Biochemist: The target is the Holliday junction ATP-dependent DNA helicase RuvB, with this sequence: MEKMLYVADESMATAVFLALRLEKPLLIEGEPGCGKTEVAKVLAQMLKTELIRLQCYEGITASQALYEWDYPRQLLHIRLMESSKSVDEISREIFSDKFLLKRPLLAALLHQGPNPPVLLIDEVDRSDEEFEGFLLEVLAEYQVTIPELGTIKAEKKPIVILTSNRTREVGDGLRRRCLYLYVTYPSPEKERRILQLRVPDLPPQLADEVVDFVQRLRAIPEISKKPGISETVDWANALKALNAREINQAIINSTISCLVKSEDDLNILKGVGIF

The starting design is a 72-residue minibinder: MSSDEDEEELREEAERIIDRFNDVLKRWWPAPEDPEIDYIMYQLFLEGFSVMSIQVDADDDDDDDDDDDDDR

How does it sit?

Structural biologist: All structures and binding outcomes here are computed, not measured. The binder lays two helices against a largely helical face of RuvB. From its second helix, F45 and F49 cover a hydrophobic patch including target A13, V16 and M46. From its first helix and the following loop, F21, W28 and W29 reach target L47, F17 and L20, respectively. Binder D19 and D38 form salt bridges with target K48 and R21, and an acidic tail follows the helices.

Biochemist: How would you rate D38A+D68N as a change to the binder?

Structural biologist: Harmful to predicted binding. Alanine cannot keep the salt bridge from binder D38 to target R21, while position 68, in the tail, has no stable contact either way. The pose moves, and binder W28 leaves target F17 and R21. The lost charge pair is the likelier cause, though neither substitution is tested alone.

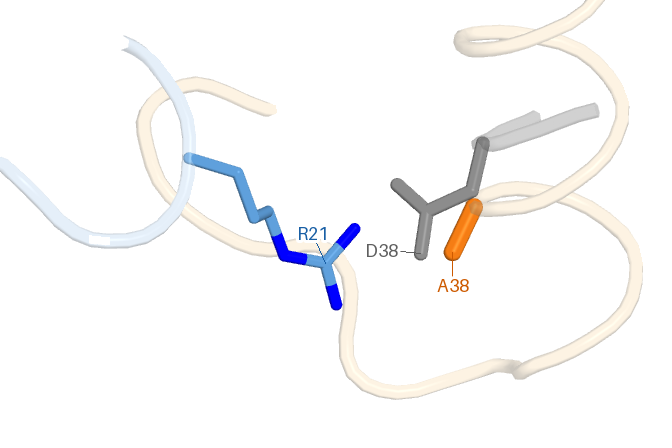
D38A beside target R21, with the old side chain gray, the new one orange and target residues blue. Throughout, dashed lines are the polar contacts of just the one model drawn; a bond that most other predictions lack is treated as absent in the text.

Biochemist: Would D6Y make it better or worse?

Structural biologist: Neither, by prediction. Binder D6, early in the first helix, has no lasting contact, whereas tyrosine reaches target L197. A ring suits that leucine, but binder F45 also loses target L20, so the changes may offset each other. The start remains the running best.

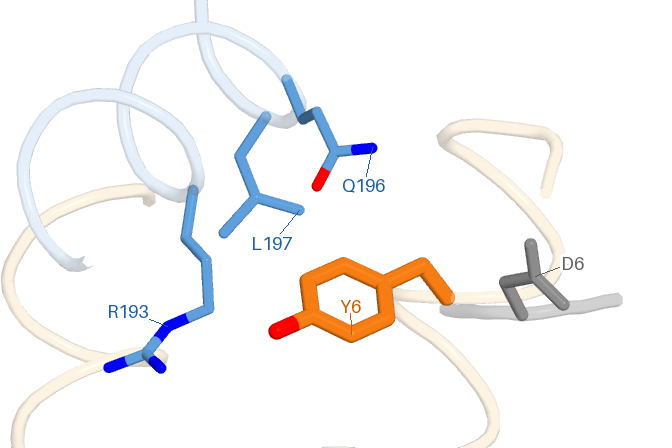
D6Y near target R193, Q196 and L197, with the old binder laid onto the new pose.

Biochemist: Would M41I be preferred over the running best?

Structural biologist: No, the two are expected to bind about equally. Methionine and isoleucine at this second-helix position both lie against target F17, so either hydrophobic shape seems adequate.

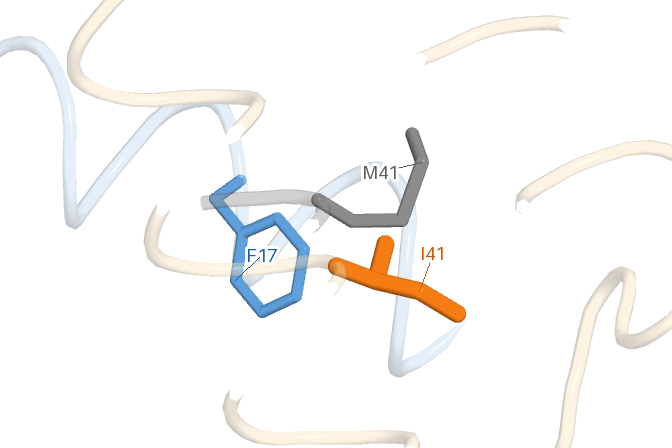
M41I beside target F17.

Biochemist: What is your rating of D60E?

Structural biologist: Most likely neutral in the model. This tail aspartate only grazes target S230. In a shifted pose, the longer glutamate only grazes target R198, without forming a salt bridge.

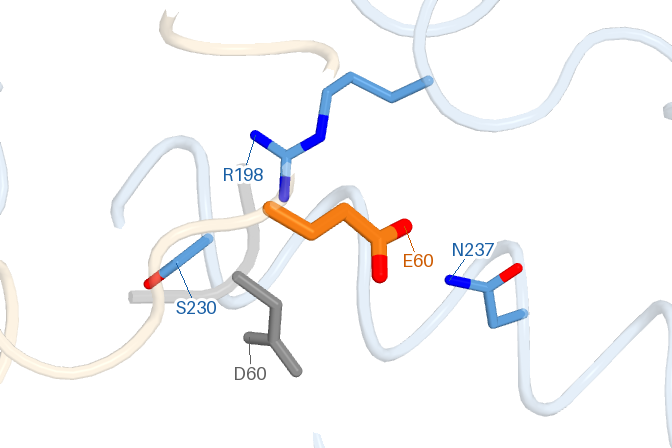
D60E with target R198, S230 and N237.

Biochemist: Does D65R help or hurt?

Structural biologist: Predicted binding stays about level. Binder D65 pairs with target K36 but also sits near the like-charged D122. Arginine pairs with target D234 instead as the pose moves. The tail may simply be trading one charged partner for another.

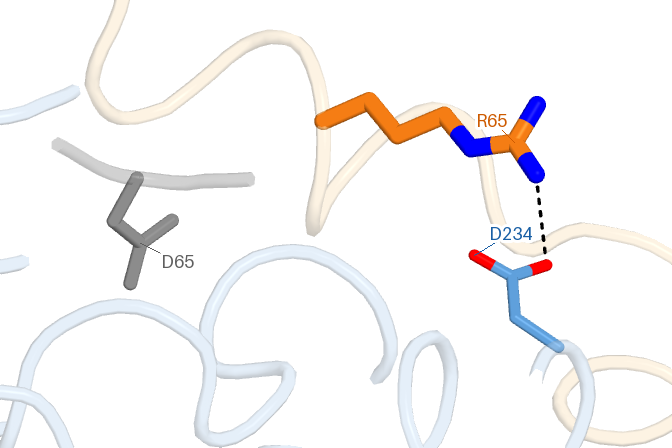
D65R and target D234, with the old binder laid onto the new pose.

Biochemist: Would you take I18V over the running best?

Structural biologist: No, neither has a computed advantage. Binder I18, in the first helix, rests against target M46. The pose adjusts, and valine keeps that contact and also meets target K48, so the missing carbon appears dispensable.

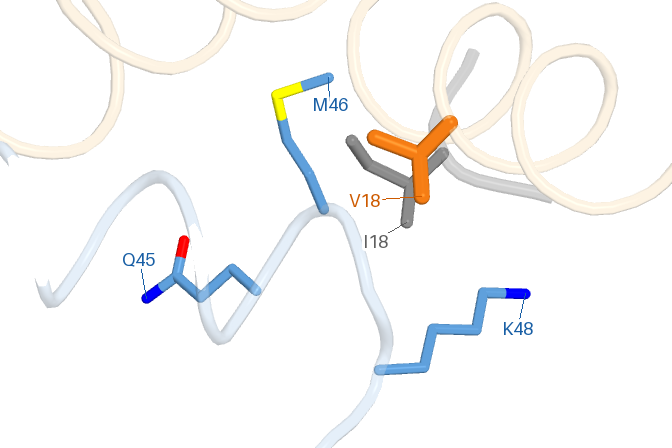
I18V among target Q45, M46 and K48.

Biochemist: How does D38N+I54L rate?

Structural biologist: Probably harmful, according to the prediction. Asparagine still hydrogen-bonds to target R21, but the salt bridge is gone. Binder position 54, further along the second helix, moves from target L197 to K190 in a changed pose. Both designs that neutralize D38 fare worse and detach binder W28 from target F17 and R21. That suggests the charge matters, although each carries a second substitution.

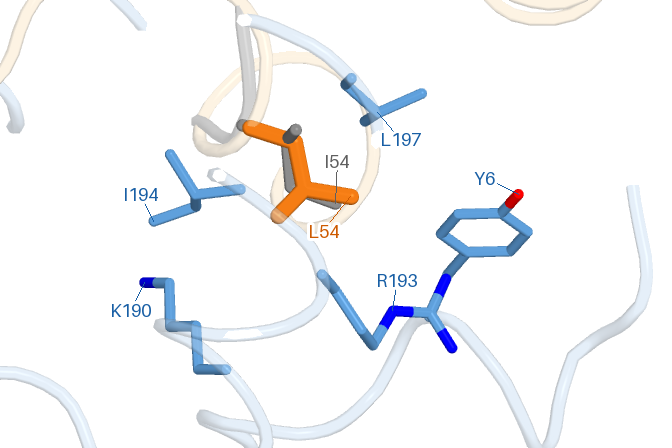
I54L with target Y6, K190, R193, I194 and L197.

Biochemist: Is binding better or worse with D6Y+K26D?

Structural biologist: Better, as modelled, and this becomes the running best. Binder Y6 again reaches target L197, while first-helix position 26 has no persistent contact as lysine or aspartate. The binder resettles: L25 meets target L47, W29 hydrogen-bonds to the backbone of target L20, and P32 meets target R21, though F21 and M52 lose target M46. Since D6Y alone is neutral, K26D seems to contribute, by itself or together with the tyrosine. Its own contacts don't explain how.

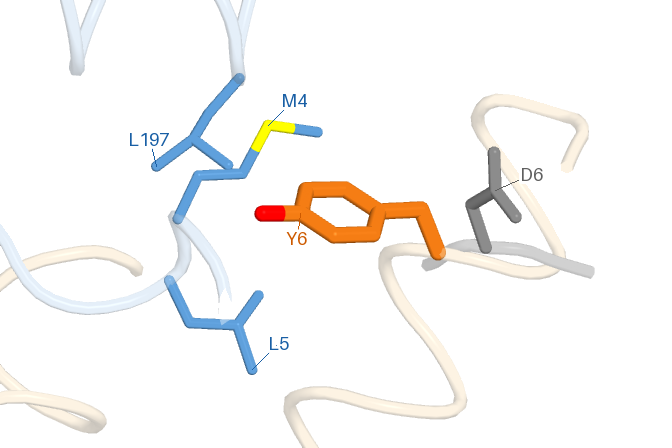
D6Y with target M4, L5 and L197.

Biochemist: Would E47A+F49M be favored over that new running best?

Structural biologist: No, it is predicted to bind far worse. Neither residue at binder position 47 holds a steady contact in this comparison. F49, however, sits among target M12, A13, V16, V42 and M46, and methionine loses M12 as the pose shifts. A flexible chain may fill that site less well than a rigid ring, but the paired substitutions leave the cause uncertain.

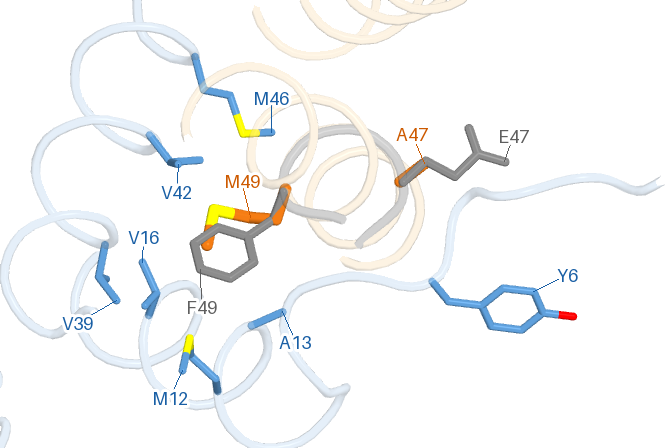
F49M and E47A with target Y6, M12, A13, V16, V39, V42 and M46.

Biochemist: How do you rate F45L?

Structural biologist: Likely beneficial in the model, so it joins D6Y+K26D in the running best. Leucine keeps target V16, F17 and M46 while giving up A13, L20 and L43. Around it, binder F21 regains target M46, D38 reaches F17, and Y42 picks up A13 as F49 lets it go. My inference is that the smaller side chain lets its neighbors seat more comfortably.

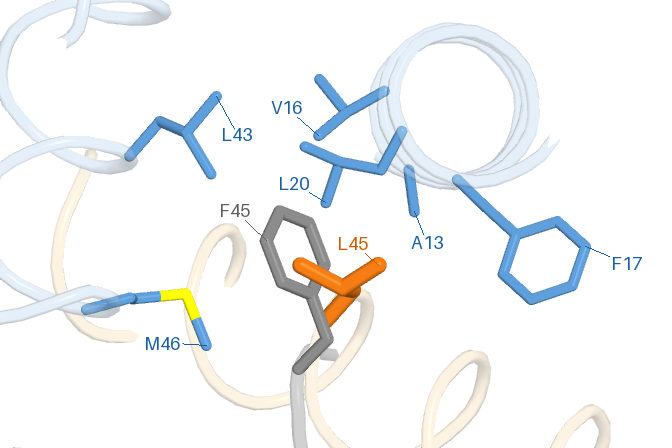
F45L among target A13, V16, F17, L20, L43 and M46.

Biochemist: Would D60G strengthen or weaken binding?

Structural biologist: Neither is expected. Binder D60 now just brushes target R198, and glycine has no regular contact. As with glutamate here, the result suggests that this side chain contributes little.

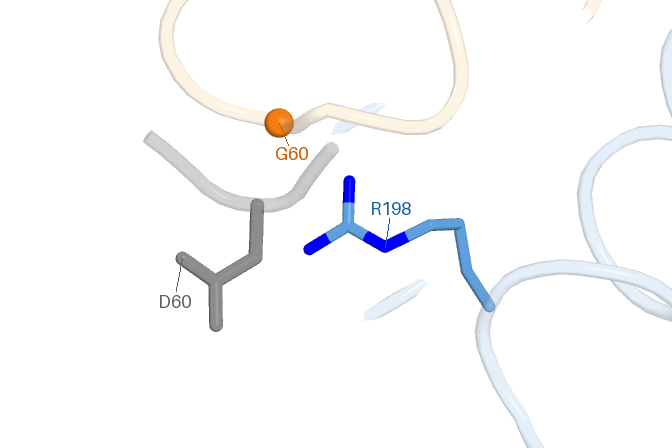
D60G near target R198.

Biochemist: Is L25E preferable to the running best?

Structural biologist: No, the running best has stronger predicted binding. Binder L25 lies against target L47, and glutamate exchanges that for a hydrogen bond to target N115. Binder W29 also loses its bond to the target L20 backbone, and F49 loses target M46. A charged group seems a poor replacement at this hydrophobic spot, even with a polar partner available.

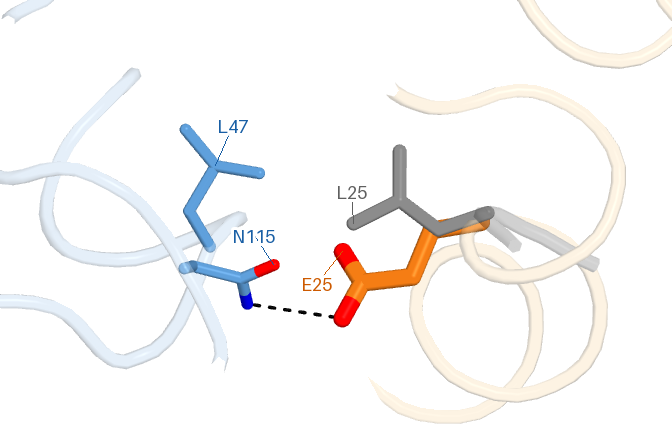
L25E with target L47 and N115.

Biochemist: What rating does V56I+R72Q get?

Structural biologist: Neutral, most likely, on the computed result. Binder position 56, late in the second helix, keeps target V42 and exchanges E38 for K41. The terminal residue stays free of the target either way, so the pair appears to change little of substance.

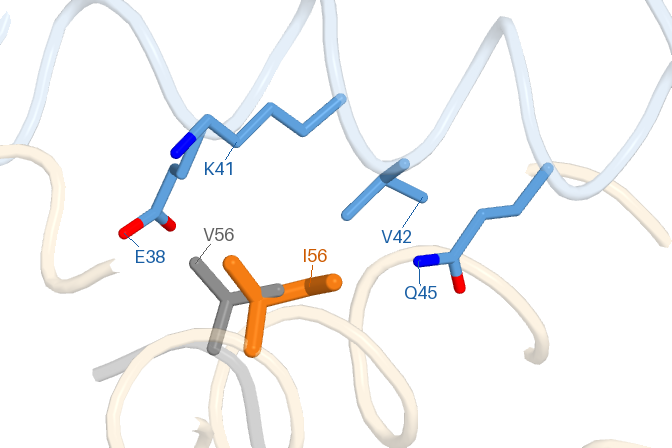
V56I with target E38, K41, V42 and Q45.

Biochemist: Would E7A+D65Y leave it better or worse?

Structural biologist: About the same, by prediction. Alanine loosens the contact of binder E7 with target L197. Binder D65 has no stable partner in the running best, and tyrosine there reaches target R53, while binder F49 loses target M46. These gains and losses may cancel.

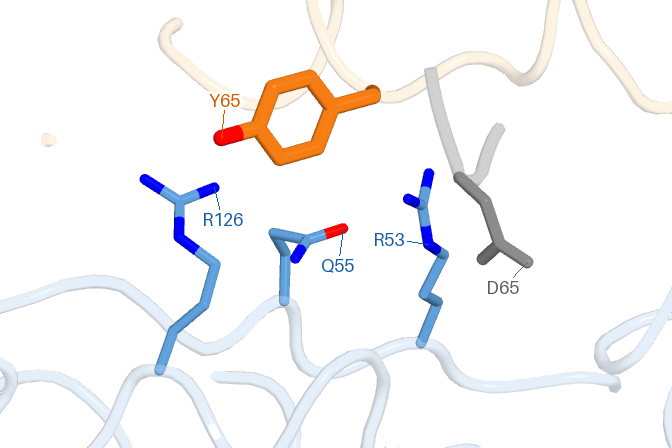
D65Y with target R53, Q55 and R126, with the old binder laid onto the new pose.

Biochemist: Which design is best overall?

Structural biologist: The one carrying D6Y+K26D+F45L. Its predicted binding is far better than the start's, and its interface is modelled with confidence. Its sequence is: MSSDEYEEELREEAERIIDRFNDVLDRWWPAPEDPEIDYIMYQLLLEGFSVMSIQVDADDDDDDDDDDDDDR

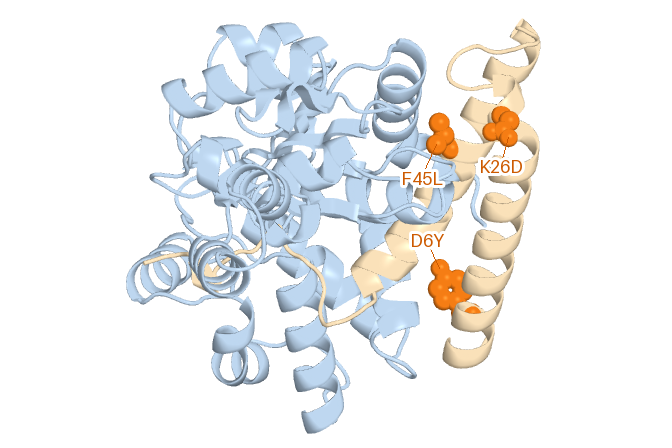
The final complex, with the target pale blue, the binder pale orange and side chains that differ from the start as orange spheres.

Biochemist: So what does this target want from a binder?

Structural biologist: The predictions favor hydrophobic cover for the patch around target V16, F17, V42 and M46, with side chains sized to fit. Leucine is preferred to phenylalanine at binder 45, while the ring at 49 looks worth keeping. Binder F21 and L25 cover target L47, W28 and W29 gather around target L20, and Y42 hydrogen-bonds to target T14.

At the edges, the modelled interface has acidic residues at binder 19 and 38 facing target K48 and R21. Binder Y6 lies against target L197, but brings a predicted gain only alongside K26D. Positions 18, 41 and 56 tolerate the similar hydrophobic residues tried, and tail substitutions show no benefit.

The predictions argue against glutamate at binder 25. Less certainly, because those substitutions come in pairs, they also argue against neutralizing D38 or replacing F49 with methionine.